# Editing a nanobody against a YdhG-like protein

The target was a bacterial YdhG-like domain-containing protein, possibly a single domain of a longer chain.

Target sequence: MSLTTVDQYLETCPQERLPILNQVRQTIKEALPDAEECIKYGIPTYYQQQNLVHFSNAKTHLGFYPTPEGIIHFAKQFSPYKTSKGAVQFPFNQEIPYDLIREVSLWRLTEVKKGL

Its binding site was made of loops and neighbouring strands, with aromatic side chains, lysines and accessible backbone. The binder was a nanobody, numbered here sequentially along its chain.

Starting sequence: QVQLQESGGGLVQAGGSLTLSCAVSGLILGLLTYGWFRQAPGKEREFVAAIGVIYGDKYYTDSVKGRFTISRDNAKNTVFLQMNSLKPEDTAVYYCAASSEYLGDEVPKEENYDYWGQGTQVTVSS

Here is the predicted structure of the unmutated complex.
């Protein structure tokens, strides 16, 4: 059976990682109550009109994918973290910035609603 | 348990074209970069091209820019390498590879590709 839900994705992740990943999931769901939670590209995705954000469980970091525009817009707040085009890494050996994840997720929805 | 299976290799004359395919099967979990590498006789394996899964960014080694195009069919989990204007120096075994690393400003280093195909021979005669 292919992976089609975020629940199925989390079942494949290490048990010790689940508290953090569930909190990331809940943070995004609370910020984006009307977004569709789905799997795209093999990773958790939140969709409303367009893909808003994705996240992934990497070996040593949480991958967060708010689009290239999101990385540029939040460059100052992402300055403590490794970034690249469309992605930011939040190391698991540090506190995950849940408030920042919430803020970026909300910003993405606002931008998509502007029709840009 | 992801499997990569290349096809489309063969013998072609200089100036010709070939399309390589890489079928990706199994439990596809968080594979964010697909790449093509090649190894010519007596040389080290080298990067050819990569494509990012999330945003579709593409990268090419300099010697193939303008001649090769990497692409991906999301629905069929297949990666392609269209090779045009082939030269004898393109002769190599071509490998498809997949990485869990995100393709951003830098292509994942060869050591960070977790899955590899068996390779397909491309021979370009003069």
């Amino acid at each position: 059976m292919s992976l089609t839900t975020v629940d199925q994705y989390l079942e494949t992740c290490p048990q010790e990682r689940l508290p953090i990943l569930n909190q990331v999931r809940q943070t995004i769901k609370e910020a984006l109550p009307d977004a569709e939670e789905c799997i795209k590209y093999g990773i958790p995705t939140y969709y409303q009109q367009q893909n808003l954000v994705h996240f992934s469980n990497a070996k040593t970091h949480l991958g967060f994918y708010p689009t290239p525009e999101g990385i540029i817009h939040f460059a100052k707040q992402f300055s403590p973290y490794k970034t690249s085009k469309g992605a930011v890494q939040f190391p698991f050996n540090q506190e995950i910035p849940y408030d920042l994840i919430r803020e970026v997720s909300l910003w993405r929805l606002t931008e998509v609603k502007k029709g840009l | 348990q992801v499997q990569l299976q290349e096809s489309g290799g063969g013998l072609v004359q200089a100036g010709g074209s070939l399309t390589l395919s890489c079928a990706v099967s199994g439990l596809i979990l968080g594979l964010l970069t697909y790449g093509w590498f090649r190894q010519a006789p007596g040389k080290e394996r080298e990067f050819v091209a990569a494509i990012g899964v999330i945003y579709g960014d593409k990268y090419y080694t300099d010697s193939v820019k303008g001649r090769f195009t990497i692409s991906r069919d999301n629905a069929k989990n297949t990666v392609f390498l269209q090779m045009n204007s082939l030269k004898p120096e393109d002769t190599a075994v071509y490998y498809c590879a997949a990485s869990s690393e995100y393709l951003g400003d830098e292509v994942p280093k060869e050591e960070n590709y977790d899955y590899w195909g068996q390779g397909t021979q491309v021979t370009v005669s003069s």

Nothing here was made or tested in a laboratory; all structures and binding outcomes are predictions.

At the start, the binder's CDR1 loop lay against target Tyr9, Gly42 and Ile43. CDR2 reached Tyr41, Tyr65, Thr67, Pro68, Lys85 and Gly86, while CDR3 met Tyr65, Ser84, Lys85 and Ala87. Each variant was made from the best design so far and compared with it.

## I54L

Binder Ile54, in CDR2, rested against target Tyr41 and Tyr65. I54L moved its side-chain branch one carbon outward. Predicted binding was essentially unaffected, and the edit was not kept. Leucine retained those partners and added target Ile43 and His54, so this largely aromatic patch seemed to accept either isomer.

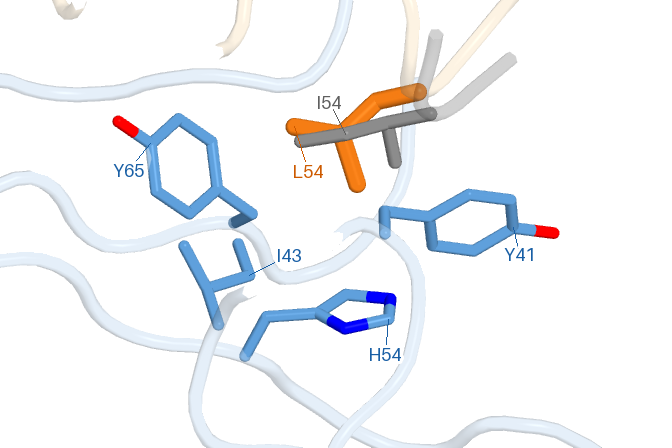
I54L beside target Tyr41, Ile43, His54 and Tyr65, with the old side chain gray, the new one orange and target residues blue. Throughout, dashed lines are the polar contacts of just the one model drawn; some don't hold up in repeat predictions, and the text doesn't count them.

## Y102I

Binder Tyr102, in CDR3, touched target Tyr65, Lys85 and Ala87 and hydrogen-bonded to the Lys85 backbone. With Y102I, the binder was predicted to hold the target about as firmly, and the edit was set aside.

Isoleucine lay against target Tyr65, Ala87 and Gln89. Other CDR3 residues gained contacts, while CDR1 lost some and binder Tyr55 lost its bond to target Gly86. A sizeable hydrophobic side chain apparently sufficed here without a ring.

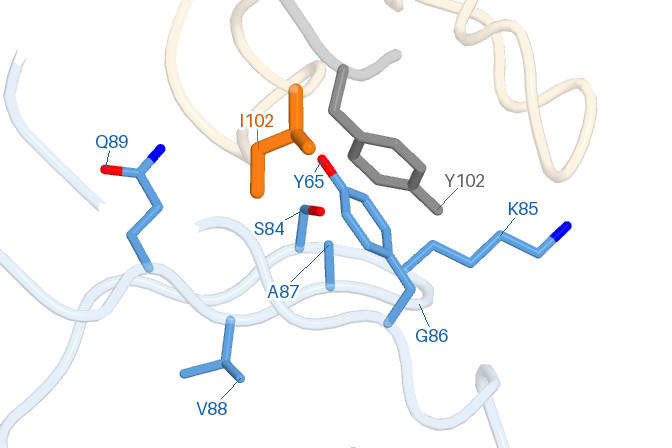
Y102I with target Tyr65 and the stretch from Ser84 to Gln89.

## E106D

Binder Glu106, in CDR3, had no consistent partner on the target. Once E106D shortened it by one carbon, the nanobody became a tighter binder in the prediction, and this variant became the best design so far.

Asp106 formed a salt bridge with target Lys82, and binder Glu101 settled against target Ala58. Since the charge was unchanged, the gain probably came from placement: the shorter, less flexible side chain may have presented its carboxylate better.

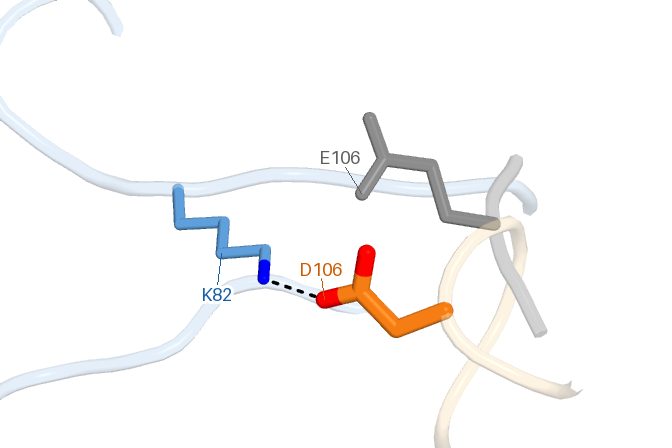
E106D and target Lys82, with the old binder laid onto the new pose.

## Y55N/D114E

Binder Tyr55, in CDR2, lay along target Thr67, Pro68 and Gly86, hydrogen-bonding to the backbone of Thr67 and Gly86. Binder Asp114, in CDR3, formed a salt bridge with target Lys59. The binder was changed by Y55N/D114E, and what followed was a large predicted impairment. Neither edit was kept.

Asn55 bonded to the target's Lys85 backbone but lost the ring's packing, and Glu114 only grazed Lys59. Either loss could have mattered; this variant could not separate them.

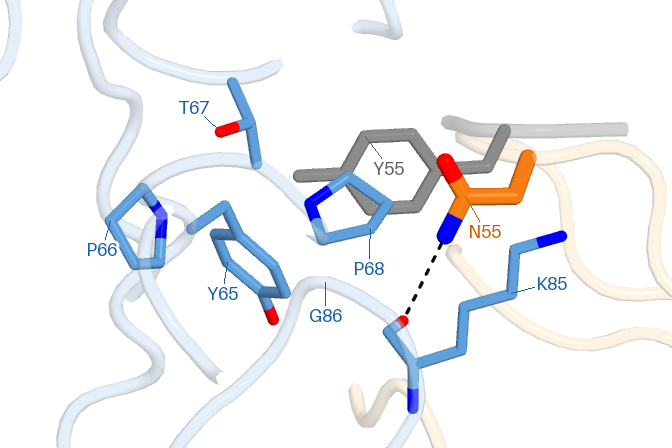
Y55N with target Tyr65 to Pro68, Lys85 and Gly86.

## L29A/G52N

Binder Leu29, in CDR1, now leaned on target Leu3 and Thr12, while Gly52, in CDR2, had no lasting target contact. Given L29A/G52N, the variant was expected to surpass the best design so far, and both edits were carried forward.

Ala29 merely brushed target Leu3 and Gly42, Asn52 found no partner, and binder Asp57 gained contact with target Lys85. The contacts do not readily explain the gain, and neither edit can be credited alone.

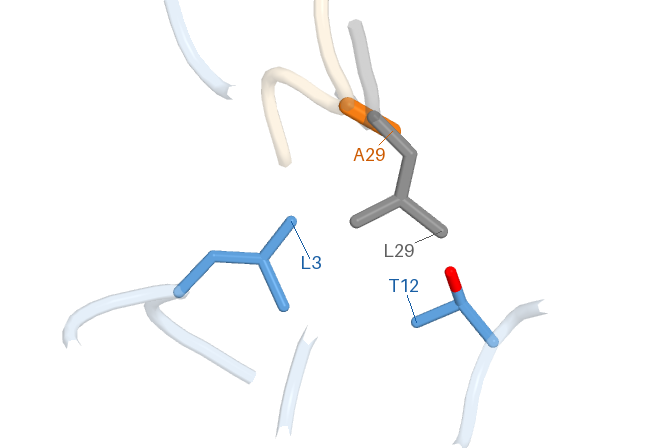
L29A near target Leu3 and Thr12.

## Y102S

Binder Tyr102 now sat against target Tyr65 and Ala87. Should the binder carry Y102S, the prediction ran, its affinity would fall. Tyrosine stayed.

Serine reached only Tyr65. Binder Asp57 gained a salt bridge to target Lys85 and Glu101 met target His61, but these did not compensate. Since isoleucine had been tolerated, the likely problem was lost hydrophobic bulk.

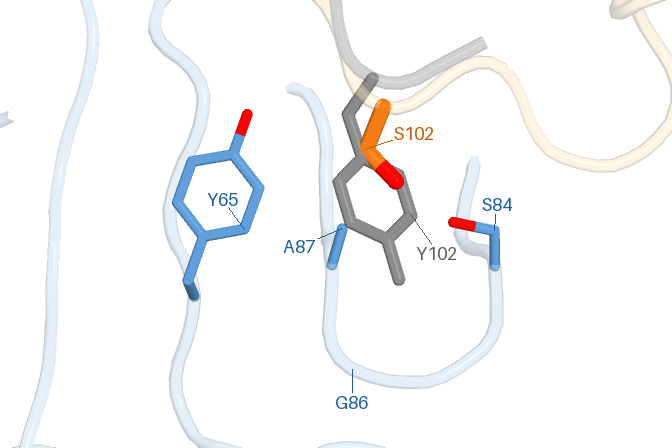
Y102S with target Tyr65, Ser84, Gly86 and Ala87.

## L27N/Y55A

Binder Leu27, in CDR1, just grazed target Met1. Binder Tyr55 lay against target Tyr65, Thr67, Pro68 and Gly86, bonding to the backbone of Tyr65 and Thr67. With L27N/Y55A introduced, predicted binding suffered badly, and the pair was dropped.

Asn27 grazed Met1 as before, whereas Ala55 lost the hydrogen bonds and only skimmed the target. That made Y55A the likelier cause, although it was not isolated.

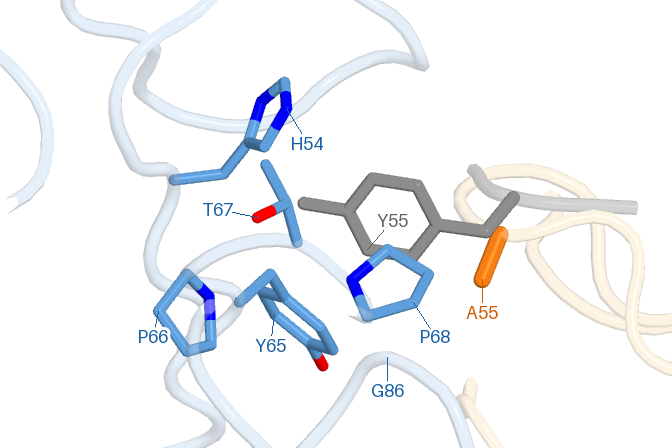
Y55A with target His54, Tyr65 to Pro68, and Gly86.

## I28E

Binder Ile28, in CDR1, lightly touched target Leu3. With I28E, the modelled binder held the target about as firmly, and the edit was not adopted. Glutamate made only glancing contact with target Met1 and Leu3. A position that tolerated a swap from hydrophobic to charged was probably peripheral and exposed to solvent.

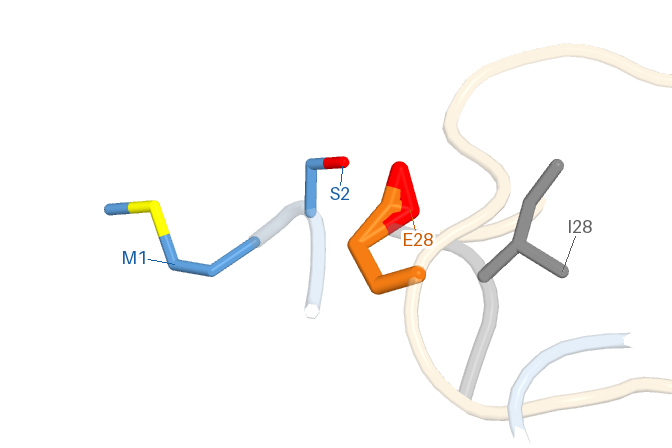
I28E near target Met1 and Ser2.

## L32A/D57G

Binder Leu32, in CDR1, rested on target Ile43, and Asp57, in CDR2, lay against target Lys85. Once L32A/D57G was introduced, the nanobody became a far weaker binder in the prediction, and the edits were discarded.

Ala32 only brushed target Tyr65, and Gly57 had no stable partner. Binder Tyr55 lost its bond to the Tyr65 backbone, though Tyr102 gained bonds to target Ser84 and Gln89. Both truncations removed packing, so either could have contributed.

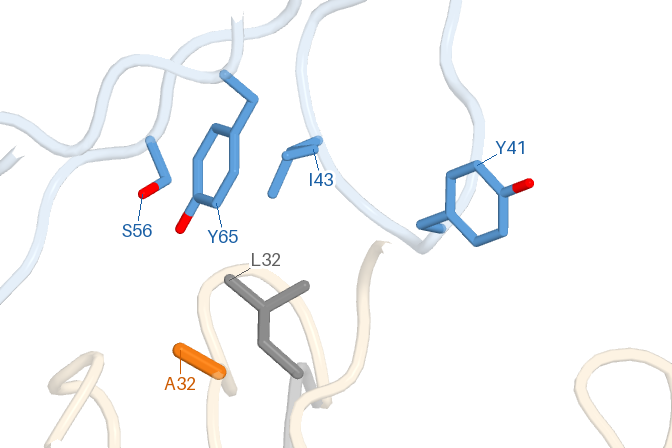
L32A with target Tyr41, Ile43, Ser56 and Tyr65.

## L27P/Y102S

Binder Leu27 skimmed target Met1, and Tyr102 contacted target Tyr65 and Ala87. Changing the binder by L27P/Y102S impaired predicted binding, so neither edit was retained.

Pro27 lost touch with the target, and Ser102 again reached only Tyr65. Binder Gly30 gained a backbone bond to target Tyr41, but Leu32 came off target Ile43 and Tyr55 stopped resting on Tyr65. Y102S alone had also lowered predicted binding, leaving proline's role unclear.

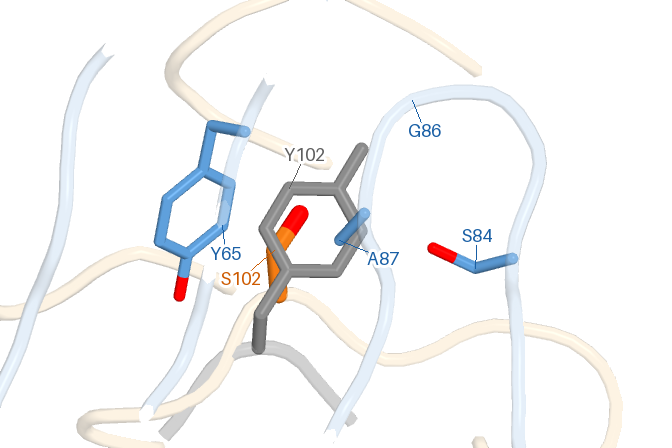
Y102S, from the L27P/Y102S variant, with target Tyr65, Ser84, Gly86 and Ala87.

## N52D/S100H

Neither binder Asn52, in CDR2, nor Ser100, in CDR3, made regular contact with the target. Given N52D/S100H, the variant was expected to fall short of the best design so far, and it was left behind.

The new residues found no partners either. However, binder Tyr55 traded its contacts with target Tyr65 for a bond to the Gly86 backbone, and Asp57 left target Lys85. The effect was probably indirect, perhaps through loop shape, and could have come from either edit.

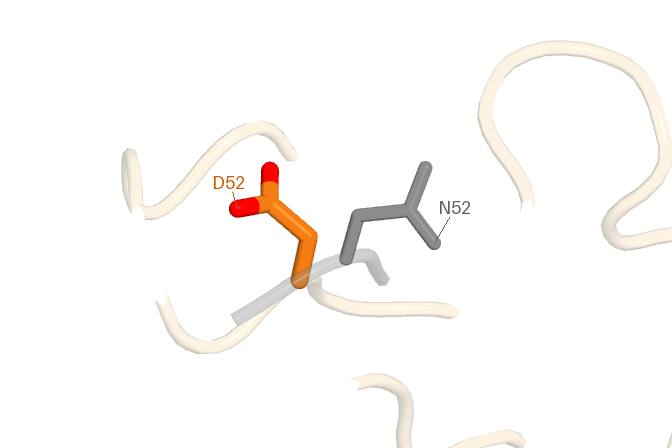
N52D, with no target residue close enough to be drawn.

## I54F

Binder Ile54 now nestled against target Tyr41, Ile43 and Tyr65. With I54F in place, its predicted affinity fell, and isoleucine stayed.

Phenylalanine kept those partners and added target His54. Its binder neighbour Tyr55, however, lost its hold on Tyr65 and gained interactions with target Lys85 and Gly86. Leucine had also reached His54 without penalty, which suggests that the larger ring crowded the patch and displaced its neighbour.

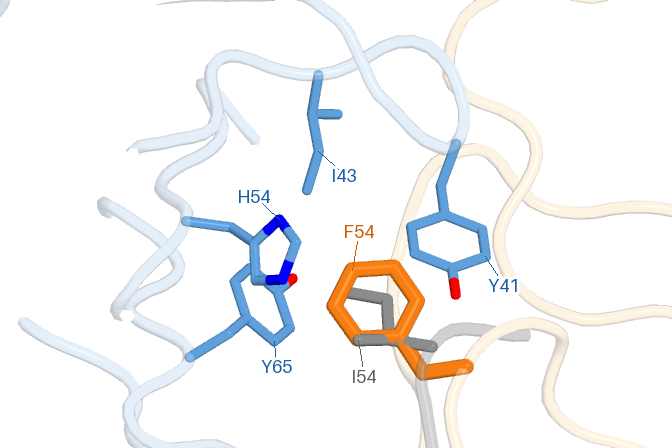
I54F among target Tyr41, Ile43, His54 and Tyr65.

## Y55N

Binder Tyr55 bridged the target's Tyr65 to Pro68 stretch and Gly86, hydrogen-bonding to the backbone of the former. When Y55N was introduced on its own, predicted binding suffered severely, and the edit was rejected.

Asparagine only grazed target Lys85, and the binder's pose shifted. Its Asp57 left Lys85, while Leu32 met target Tyr65 and Glu101 met His61. Asparagine can form hydrogen bonds, but it seemingly lacked tyrosine's reach and broad packing face. This edit alone could account for the earlier Y55N/D114E result.

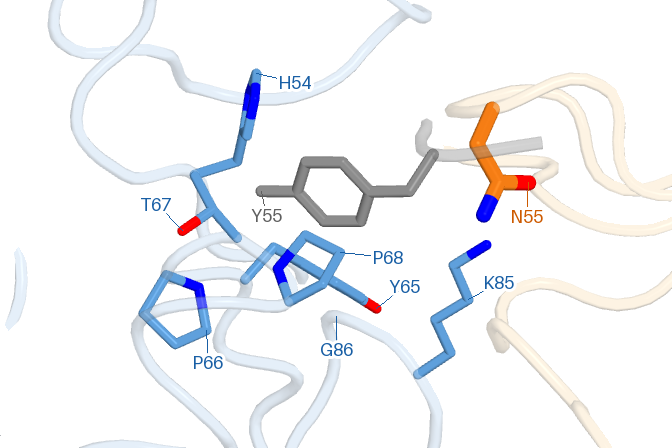
Y55N with target His54, Tyr65 to Pro68, Lys85 and Gly86.

## G30L

Binder Gly30, in CDR1, lay lightly against target Tyr41, Gly42 and Ile43. With G30L, the binder was predicted to hold the target less firmly, so glycine was retained.

Leucine contacted target Leu3 instead. Glycine's lack of a side chain probably allowed a close approach or a backbone turn that leucine could not match.

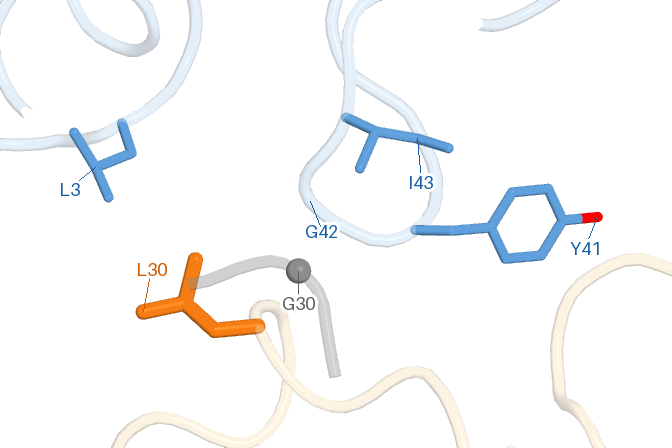
G30L with target Leu3, Tyr41, Gly42 and Ile43.

## Y59A/Y102S

Binder Tyr59, in CDR2, had no persistent target contact, while Tyr102 rested on target Tyr65 and Ala87. Once Y59A/Y102S was introduced, the nanobody became a weaker binder in the model, and both tyrosines stayed.

Ala59 remained without a partner, Ser102 only brushed target Tyr65, Ala87 and Gln89, and binder Glu101 met target His61. The result resembled Y102S alone, revealing little about Y59A.

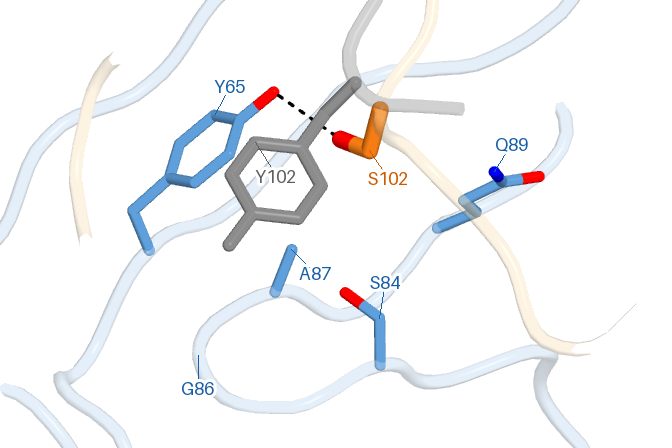
Y102S, from the Y59A/Y102S variant, with target Tyr65, Ser84, Gly86, Ala87 and Gln89.

## L32S

Binder Leu32 made a hydrophobic contact with target Ile43. The binder was changed by L32S, and a large impairment of predicted binding followed. The edit was not kept.

Serine made no lasting contact with the target. Being short and polar, it presumably could not cover the nonpolar surface of Ile43, which fits the earlier result with alanine.

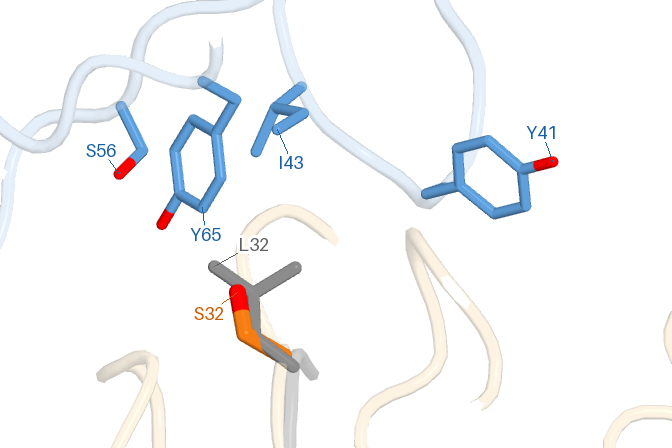
L32S with target Tyr41, Ile43, Ser56 and Tyr65.

## L32Y

L32Y put an aromatic ring where binder Leu32 met target Ile43. Given this edit, the variant was expected to fall far short of the best design so far, and leucine stayed.

Tyrosine still lay against Ile43, so the contacts alone do not explain the drop. Together with the smaller replacements, it suggests that the position needed a particular size and shape, which a long, flat ring did not supply.

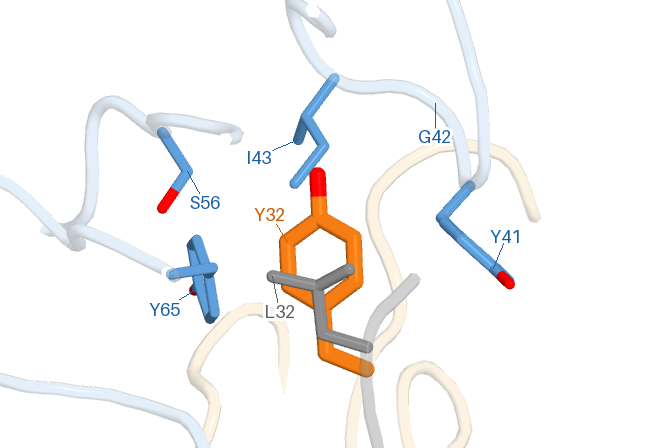
L32Y with target Tyr41, Gly42, Ile43, Ser56 and Tyr65.

## Y55S/Y102F

Binder Tyr55 engaged target Tyr65, Thr67, Pro68 and Gly86, and Tyr102 touched target Tyr65 and Ala87. Should the binder carry Y55S/Y102F, its affinity was predicted to fall steeply. The pair was not adopted.

Ser55 lost hold of the target, whereas Phe102 kept its partners and added target Ser84 and Lys85. Binder Asp57 left Lys85, while Leu32 and Glu101 gained contacts. Y55S was the likelier cause, in line with every other replacement there, but Y102F was never assessed alone.

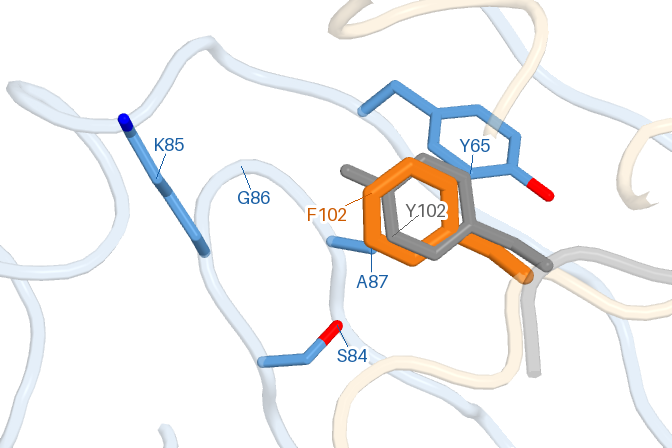
Y102F with target Tyr65 and Ser84 to Ala87.

## The resulting design

The overall best design carried L29A, G52N and E106D. It was predicted to bind far better than the start, although confidence in its modelled interface was only moderate.

Final sequence: QVQLQESGGGLVQAGGSLTLSCAVSGLIAGLLTYGWFRQAPGKEREFVAAINVIYGDKYYTDSVKGRFTISRDNAKNTVFLQMNSLKPEDTAVYYCAASSEYLGDDVPKEENYDYWGQGTQVTVSS

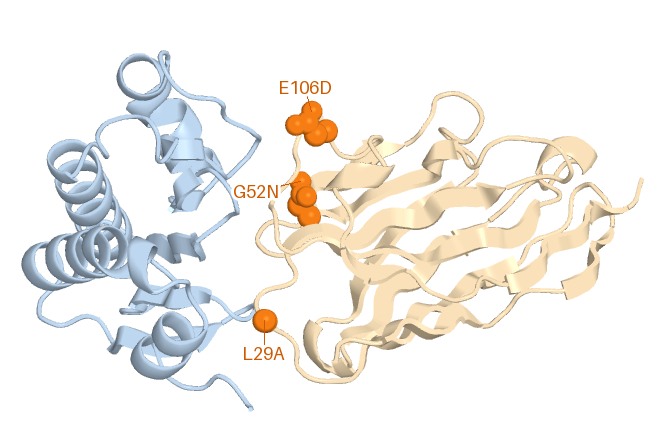
The final complex, with the target pale blue, the binder pale orange and side chains that differ from the start as orange spheres.

## What this target wants from a binder

The predictions favor tyrosine at binder position 55, lying against target Tyr65, Thr67, Pro68 and Gly86 and bonding to the backbone there. They also favor leucine at position 32, against target Ile43. Every variant that replaced either residue fared far worse.

Around target Tyr41 and Tyr65, they favor well-fitted hydrophobic side chains: isoleucine or leucine at binder position 54, beside Val53, and tyrosine or isoleucine at 102, reaching target Ala87.

The best model also paired binder Asp106 with target Lys82 and Asp114 with Lys59, and placed Asp57 against Lys85 and Glu101 against Ala58 and Lys59. Among these acidic residues, only the preference for aspartate over glutamate at 106 was isolated. Binder Ala29 and Asn52 were favored as a pair, and position 28 tolerated a charge.

The predictions argue against small side chains at binder positions 32, 55 and 102, rings at 32 and 54, and leucine in place of Gly30. Throughout, they favor a good fit at the central positions over extra contacts elsewhere.